Antibody Fv designs against a Microviridae nonstructural protein

The target is a nonstructural protein from unclassified Microviridae.
Target sequence: MAQLLMAYQMRDVRNDVTFDPFFCFSDGEAKRRIRTLLACPQGSNAFCSHPTEFELYRVGSYDRCKVGFDSCVPVSLGVLSDL
Starting design, heavy chain then light chain, each numbered sequentially from its own first residue: VH: QVQLVQSGAEVAKPGTSVKLSCKASGYTSTHFRTQWVKQRPGQGLEWIGTIYSSDRTLGYAQKFQGKATLTADKSSKTVYMHLSSLASEDSAVYYCAREEVHNGYLRLYWGQGTSVTVSS VL: DIVMTQSHLSMSTSLGDPVSITCKASQDIDNYLAWYQQKPGQSPRRLIYSASNRAIGVPDRFTGSGAGTDFTFTISSVQAEDLAVYYCQQKYSYPRTFGGGTKLEIK

The predicted pose of the binder on its target:
Amino acid sequence: MAQLLMAYQMRDVRNDVTFDPFFCFSDGEAKRRIRTLLACPQGSNAFCSHPTEFELYRVGSYDRCKVGFDSCVPVSLGVLSDL
Amino acid sequence: QVQLVQSGAEVAKPGTSVKLSCKASGYTSTHFRTQWVKQRPGQGLEWIGTIYSSDRTLGYAQKFQGKATLTADKSSKTVYMHLSSLASEDSAVYYCAREEVHNGYLRLYWGQGTSVTVSS
Amino acid sequence: DIVMTQSHLSMSTSLGDPVSITCKASQDIDNYLAWYQQKPGQSPRRLIYSASNRAIGVPDRFTGSGAGTDFTFTISSVQAEDLAVYYCQQKYSYPRTFGGGTKLEIK
Repeated sequence: MAQLLMAYQMRDVRNDVTFDPFFCFSDGEAKRRIRTLLACPQGSNAFCSHPTEFELYRVGSYDRCKVGFDSCVPVSLGVLSDL
Repeated sequence: QVQLVQSGAEVAKPGTSVKLSCKASGYTSTHFRTQWVKQRPGQGLEWIGTIYSSDRTLGYAQKFQGKATLTADKSSKTVYMHLSSLASEDSAVYYCAREEVHNGYLRLYWGQGTSVTVSS
Repeated sequence: DIVMTQSHLSMSTSLGDPVSITCKASQDIDNYLAWYQQKPGQSPRRLIYSASNRAIGVPDRFTGSGAGTDFTFTISSVQAEDLAVYYCQQKYSYPRTFGGGTKLEIK
């Protein structure tokens, strides 16, 4: 099992609010998880209703072998509707 | 420090088309949104549409459906607006405004505007 | 389309006085509203985003308030350089829409 997880956040670009971070082993896994959210029935959540209004960022890493988080300069992974 | 430069003034005949450009300099981000705004002389601001840097149009105002077409070239950091079937009501100044996140902060830059004059 | 209404086309005020400009949305837009200033012959400049947040470099005299359908933009002490047209824009949904603008004149 990989010891390092990457941390991701979505941002609502309309009001510049960020969501709680989530963790995946790679950008590919994070994108697949978002695609699953976007496949929901229309109107069941904000992301599938307004996929052009949210952007995904990689914001750091988490090592499961230590206490703490390592932040980084946010790296844009793009608008949700492109994922 | 980002500078957003729009293409030069256009004088065109009715029924023709023009392609306006909006280019960022002094900066390397490839993830941005650009909105286009129309302003006729002595009038207010009208939103035309918004495009994401991946060449994905995020929306058009209904008034501009079929009139305006937005495209983006990610590698050159340039956004274009094509205006078709020009008429006198298309005479206006057209602005682009670029929105991006830098170090977690939202930044908004405006171009200087491009004047389009449709001569009768 | 969400209609944004600025009921006053123009307002006159004296230097040093406060002024408030209103903007009304045709539906609840939460706080997804921006305020722009356009001085004569210049490109627009964003002053306020998310209804109440000042953009970087915007002086403290400029404030925004409101949520839902009723929004207010206030200049606490008007200065000569504040001569401009002020626009609201909703960012709740596409298509984005501007208010009609309110011209501030200095007596």
All structures and binding effects described here came from a structure prediction model; none was measured in a laboratory.

1. The first design carried heavy-chain N103Y + light-chain K91I. Heavy-chain Asn103, in CDR-H3, only grazed the target's Val73, while light-chain Lys91, in CDR-L3, lightly touched the target's Val13 and Arg14. Predicted binding was weaker, so the starting design remained the parent. Neither Tyr103 nor Ile91 was placed with confidence. The isoleucine gave up a polar, charged end for a purely nonpolar side chain, which may suit the neighborhood of Arg14 less well, but the two swaps were not separated.

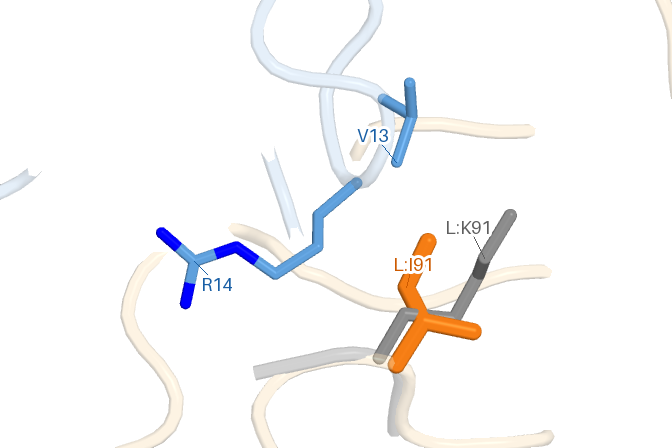
Close-up of light-chain K91I with target residues Val13 and Arg14; the old side chain is gray, the new one orange and the target's residues blue. Only one of the repeated predictions is pictured each time, with dashes for its possible hydrogen bonds; the text follows the consensus of the predictions, so the two can differ.

2. The next design combined heavy-chain Y52L + E99N. Tyr52, in CDR-H2, lay against the target's Gly78 and Val79; Glu99, in CDR-H3, had no lasting contact with the target. Predicted binding was stronger, and this design became the parent. Leu52 kept Val79 but let go of Gly78. Elsewhere, heavy-chain Arg56 exchanged its hydrogen bond to the backbone of Ser81 for one to that residue's side chain, heavy-chain His31 reached Leu77, and light-chain Arg46 formed a salt bridge with Asp16. A compact, nonpolar leucine probably suited Val79, though the contribution of E99N is unknown.

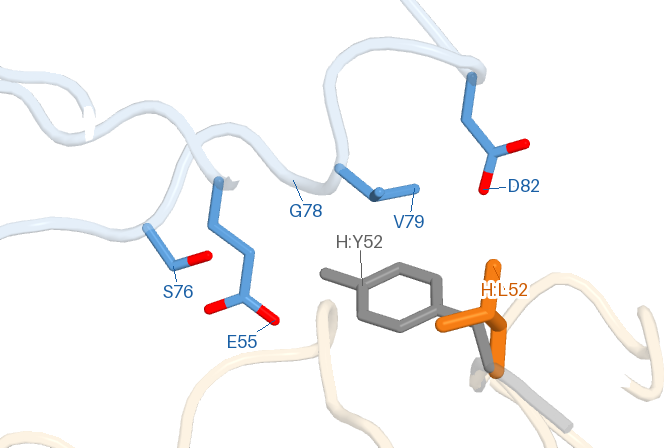
Close-up of heavy-chain Y52L with target residues Glu55, Ser76, Gly78, Val79 and Asp82.

3. Heavy-chain L106F + light-chain S50G came next. Leu106, in CDR-H3, rested against the target's Arg11 and Asp16. Light-chain Ser50, in CDR-L2, touched Asn15 and hydrogen-bonded to its backbone. The pair was computed to be favorable, and this design took over as the parent. Phe106 held both of its predecessor's contacts and added Thr18, whereas Gly50 kept only a faint touch on Asn15. The larger aromatic ring probably covered more of the target, which may have outweighed the lost hydrogen bond; the design does not show what S50G did alone.

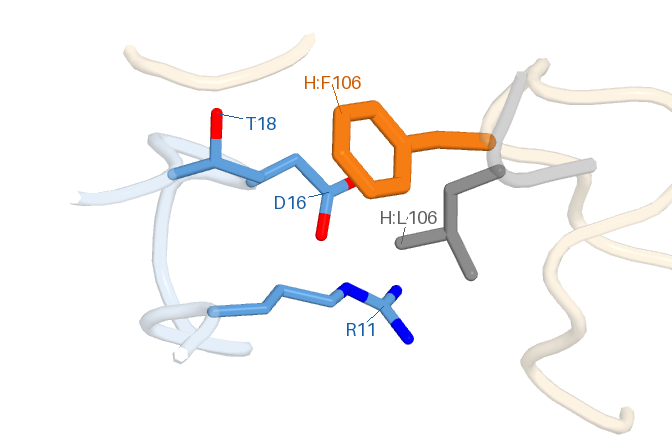
Close-up of heavy-chain L106F with target residues Arg11, Asp16 and Thr18.

4. This design changed the same CDR-H3 position again, with heavy-chain F106Y + light-chain Y94D. Phe106 covered the target's Arg11, Asp16 and Thr18, and light-chain Tyr94, in CDR-L3, brushed Glu53. Predicted binding was far weaker, and the parent was kept. Tyr106 lost Thr18 and Asp94 had no lasting contact, even though heavy-chain Leu52 settled more firmly on Val79 and light-chain Tyr92 gained a hydrogen bond from its backbone to Arg14. The added hydroxyl may have made the ring too polar for its surroundings, but the contacts do not account for so large a drop.

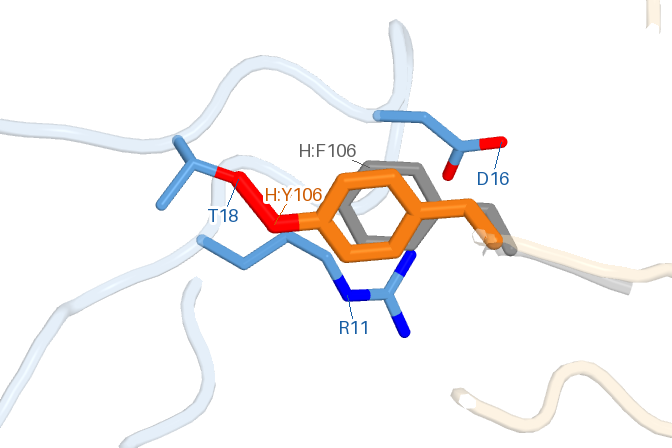
Close-up of heavy-chain F106Y with target residues Arg11, Asp16 and Thr18.

5. Heavy-chain L52T + light-chain Y32E followed. Leu52, in CDR-H2, made light contact with the target's Val79 and Asp82. Light-chain Tyr32, in CDR-L1, hydrogen-bonded to Asp12 and Arg14 and lay against Arg14 and Asn15. The pair was computed to be strongly unfavorable, and the parent stood. Neither new side chain was placed with confidence, so the tyrosine's whole set of contacts was gone. Glutamate's negative charge was probably unwelcome near Asp12, though L52T may have contributed too.

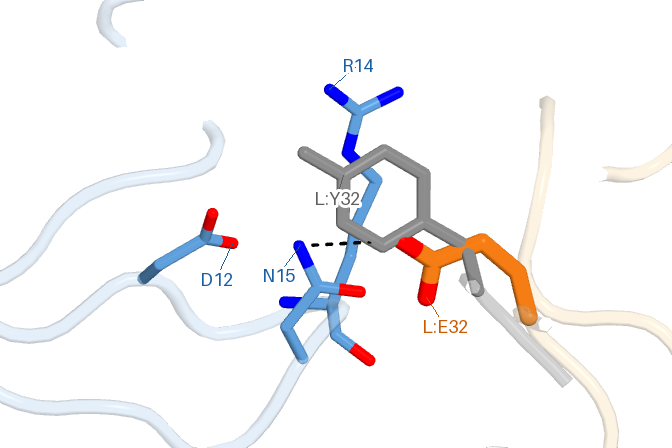
Close-up of light-chain Y32E with target residues Asp12, Arg14 and Asn15.

6. The swaps here were heavy-chain R33T + light-chain Y49P. Arg33, in CDR-H1, touched the target's Val13, hydrogen-bonded to the backbone of Thr52 and formed a salt bridge with Glu55. Light-chain Tyr49, a framework residue, sat against Asp16. Predicted binding was weaker, and the parent was unchanged. Thr33 only skimmed Val79, while Pro49 still met Asp16. Light-chain Tyr32 and Asn53 picked up contacts with Asp12 and the backbone of Asn15, without rescuing the design. Threonine is short and uncharged, so the likeliest cost was the lost pairing with Glu55.

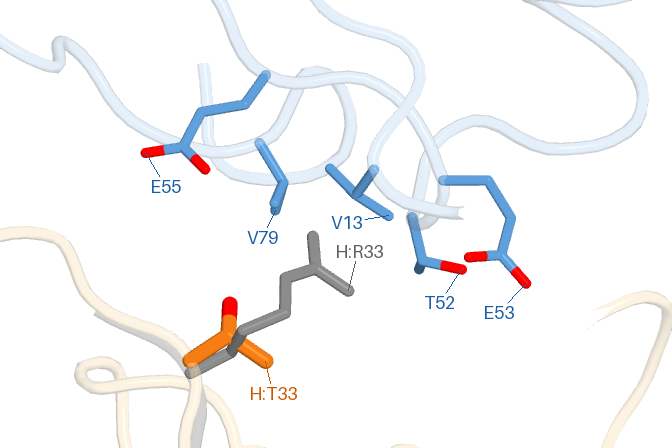
Close-up of heavy-chain R33T with target residues Val13, Thr52, Glu53, Glu55 and Val79.

7. Heavy-chain R56W + F106K altered two loops of one chain. Arg56, in CDR-H2, hydrogen-bonded to the target's Ser81 and formed a salt bridge with Asp82; Phe106 covered Arg11, Asp16 and Thr18. The combination was computed to be unfavorable, leaving the parent in place. Trp56 found no lasting contact. Lys106 touched Asp16 and hydrogen-bonded to its backbone, but lost Arg11 and Thr18. Heavy-chain Asn99 did gain a hydrogen bond to Arg11. Tryptophan has no positive charge to offer Asp82, a plausible part of the loss.

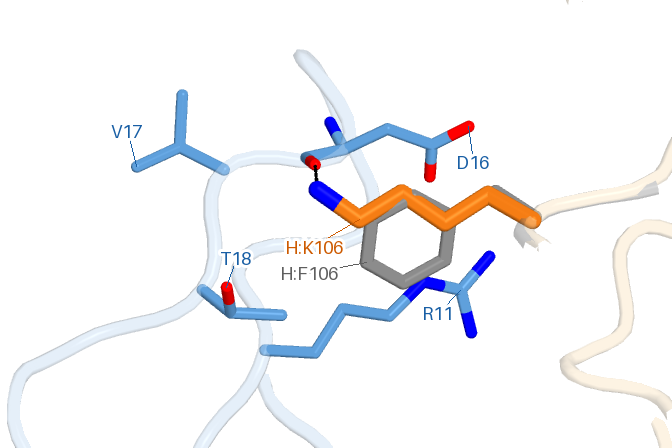
Close-up of heavy-chain F106K with target residues Arg11, Asp16, Val17 and Thr18.

8. Lysine was modelled at position 106 again, this time as heavy-chain S54D + F106K. Ser54, in CDR-H2, hydrogen-bonded to the target's Asp82, and Phe106 made the same three contacts as before. Weaker binding was predicted, and the parent stayed. Asp54 ended up close to Asp82, and Lys106 kept Asp16 and Thr18 but not Arg11. New links from heavy-chain Arg33 to Glu53 and from Asn99 to Arg11 did not make up the difference. Repulsion between the two aspartates is a likely contributor, although F106K could also have been responsible.

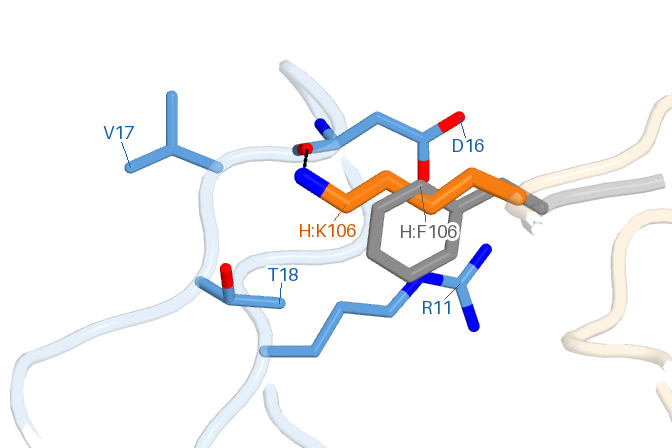
Close-up of heavy-chain F106K with target residues Arg11, Asp16, Val17 and Thr18.

9. Two CDR-H1 positions were changed in heavy-chain S29Y + R33Y. Ser29 just reached the target's Ser76, while Arg33 had its contact with Val13, its hydrogen bond to the backbone of Thr52 and its salt bridge with Glu55. Predicted binding was far weaker, so the parent was retained. Tyr29 had no lasting contact. Tyr33 kept Val13 and the hydrogen bond to Thr52, and added Val79, but the salt bridge was gone. Neutral tyrosine cannot replace arginine's charge beside Glu55, which probably mattered, with S29Y as a possible second cause.

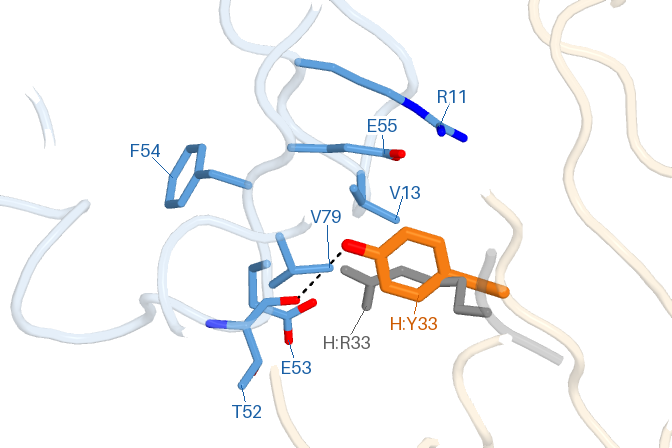
Close-up of heavy-chain R33Y with target residues Arg11, Val13, Thr52, Glu53, Phe54, Glu55 and Val79.

10. This design joined heavy-chain V101R + light-chain N31Q. Val101, in CDR-H3, nestled against the target's Tyr57 and Pro74; light-chain Asn31, in CDR-L1, hydrogen-bonded to Asn15. The result was computed to be unfavorable, and the parent held its place. Arg101 kept Pro74 but lost Tyr57, and Gln31 no longer held Asn15. Light-chain Tyr94 made firmer contact with Glu53, including a hydrogen bond, without reversing the outcome. A long, charged side chain was probably a poor substitute for small, nonpolar valine.

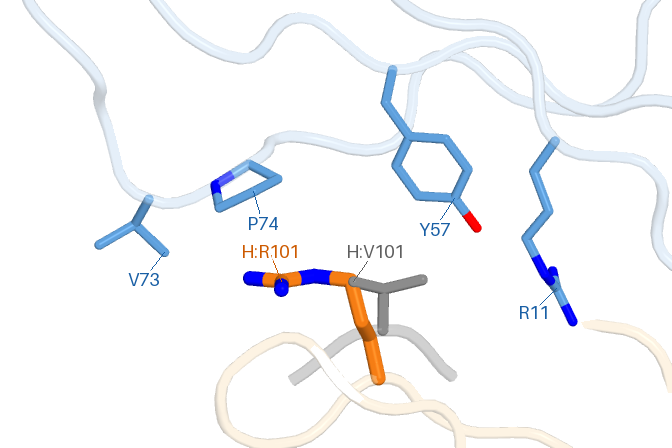
Close-up of heavy-chain V101R with target residues Arg11, Tyr57, Val73 and Pro74.

11. Heavy-chain N103E + light-chain R96G were paired next. Asn103, in CDR-H3, had no lasting contact in the parent, while light-chain Arg96, in CDR-L3, formed a salt bridge with the target's Glu53. Predicted binding was weaker, and the parent was not replaced. Glu103 also lacked a steady partner, and Gly96 left Glu53 without its light-chain arginine. Heavy-chain Arg33 and light-chain Tyr94 both turned to Glu53, apparently without full compensation. Glycine has no charged side chain, so the missing salt bridge is the simplest explanation.

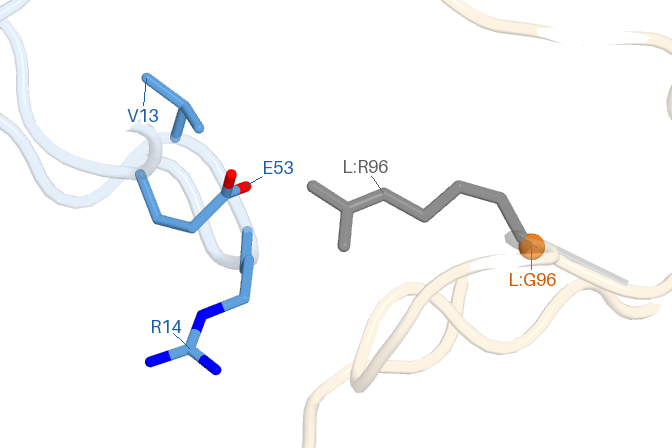
Close-up of light-chain R96G with target residues Val13, Arg14 and Glu53.

12. Heavy-chain S29N + light-chain Y94D revisited two earlier positions. Ser29, in CDR-H1, just reached the target's Ser76, and light-chain Tyr94, in CDR-L3, brushed Glu53. The pair was computed to be unfavorable, and the parent carried on. Asn29 actually made fuller contact with Ser76, but Asp94 had no steady contact. Placing a second negative charge near Glu53 may have been the problem, though the swaps were not tested apart.

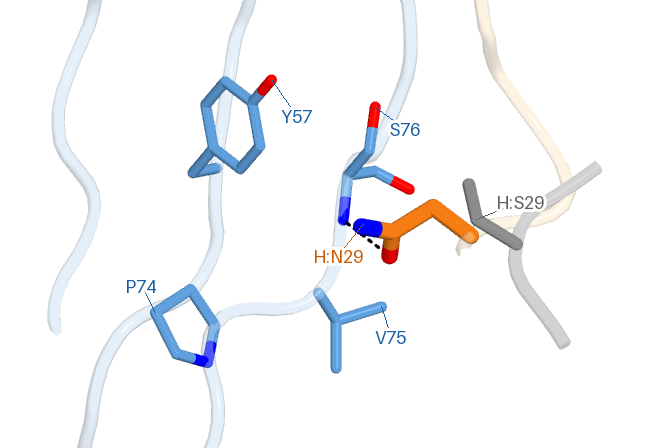
Close-up of heavy-chain S29N with target residues Tyr57, Pro74, Val75 and Ser76.

13. In heavy-chain L58S + V101T, Leu58, in CDR-H2, rested on the target's Thr52, and Val101, in CDR-H3, on Tyr57 and Pro74. Weaker binding was predicted, and the parent remained. Ser58 lost its contact, and Thr101 kept only a light one with Tyr57. Both replacements were more polar than the originals, so a loss of nonpolar contact probably lay behind the result; how much each swap cost is unclear.

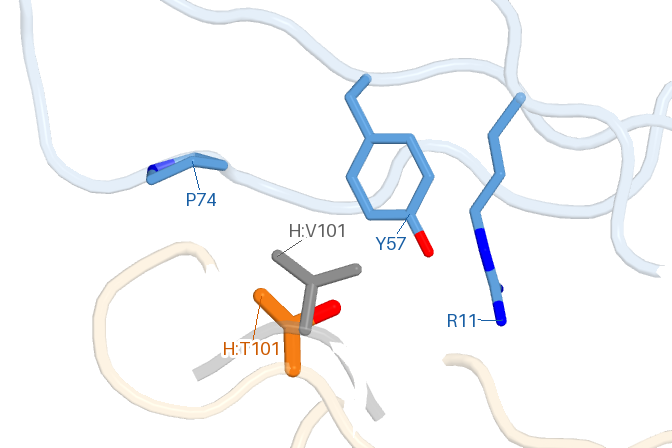
Close-up of heavy-chain V101T with target residues Arg11, Tyr57 and Pro74.

14. Heavy-chain L52F + light-chain Y49Q came next. Leu52, in CDR-H2, lightly touched the target's Val79 and Asp82, and light-chain Tyr49, in the framework, sat against Asp16. Predicted binding was weaker, and the parent stayed as it was. Yet Phe52 pressed more fully on Val79, and Gln49 hydrogen-bonded to the backbone of Val13 and Arg14 while touching Asn15 and Asp16. The contacts do not explain this loss.

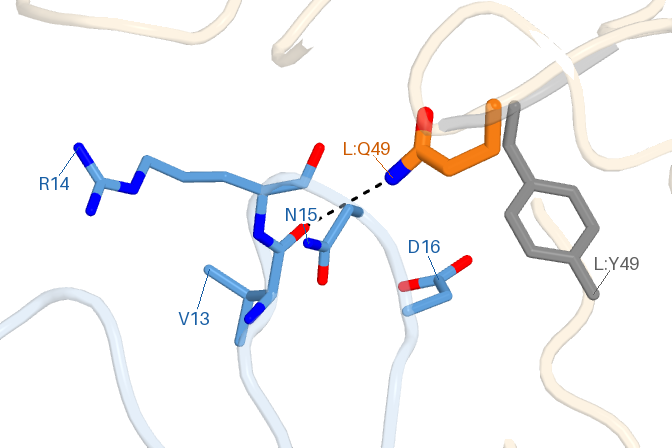
Close-up of light-chain Y49Q with target residues Val13, Arg14, Asn15 and Asp16.

15. This design had heavy-chain V101E + light-chain Y32D. Val101, in CDR-H3, lay on the target's Tyr57 and Pro74; light-chain Tyr32, in CDR-L1, hydrogen-bonded to Asp12 and Arg14 and also covered Arg14 and Asn15. The pair was computed to be unfavorable, and the parent was kept. Glu101 held Pro74 but not Tyr57, and Asp32 retained only Arg14. A negative charge near Asp12 was probably a drawback, with V101E as another possible cause.

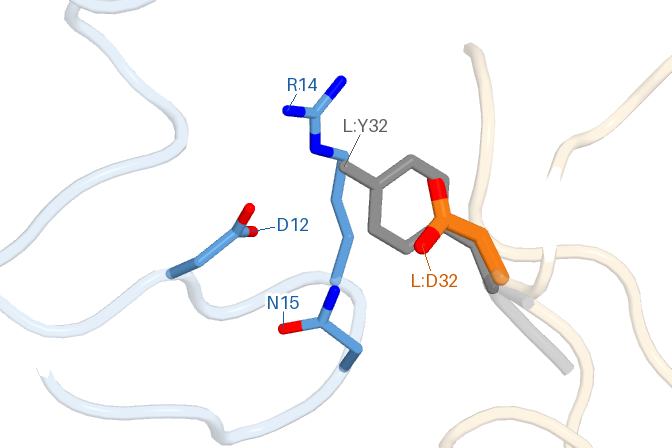
Close-up of light-chain Y32D with target residues Asp12, Arg14 and Asn15.

The overall best was the design from the third paragraph, which carried heavy-chain Y52L + E99N + L106F and light-chain S50G. Its predicted binding was far stronger than the starting design's, and its modelled interface was moderately confident.
Best design: VH: QVQLVQSGAEVAKPGTSVKLSCKASGYTSTHFRTQWVKQRPGQGLEWIGTILSSDRTLGYAQKFQGKATLTADKSSKTVYMHLSSLASEDSAVYYCARNEVHNGYFRLYWGQGTSVTVSS VL: DIVMTQSHLSMSTSLGDPVSITCKASQDIDNYLAWYQQKPGQSPRRLIYGASNRAIGVPDRFTGSGAGTDFTFTISSVQAEDLAVYYCQQKYSYPRTFGGGTKLEIK

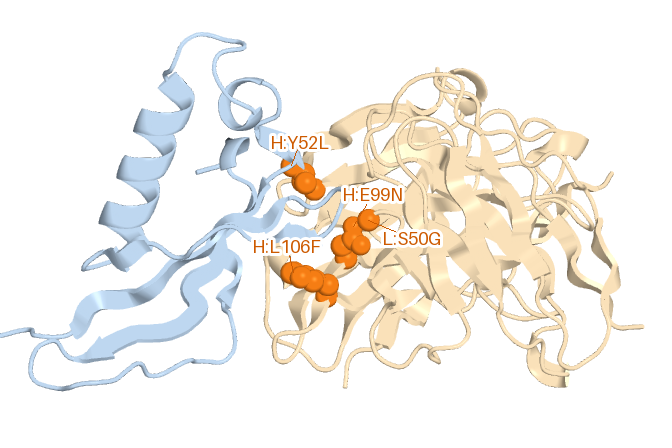
The whole final complex, with the target pale blue, the binder pale orange and the side chains that differ from the start shown as orange spheres.

What this target wants from a binder

Every design changed two residues at once, so these lessons are provisional. The predictions favored positive charge opposite the target's acidic residues: heavy-chain Arg33 for Glu55, heavy-chain Arg56 for Asp82 and light-chain Arg96 for Glu53. Neutral replacements at these positions all appeared in weaker designs. Nonpolar side chains were favored at heavy-chain 106, where phenylalanine fared better than tyrosine or lysine, and at heavy-chain 101, where valine fared better than arginine, threonine or glutamate. At heavy-chain 52, leucine was the best choice seen, ahead of tyrosine, threonine and phenylalanine. Light-chain Tyr32, which both hydrogen-bonds and covers nonpolar surface, was worth keeping.

The predictions advise against adding acids near the target's own: aspartate at heavy-chain 54 or light-chain 94, and aspartate or glutamate at light-chain 32, all came with losses. They also caution against counting contacts alone, since some designs gained contacts and were still predicted to bind more weakly.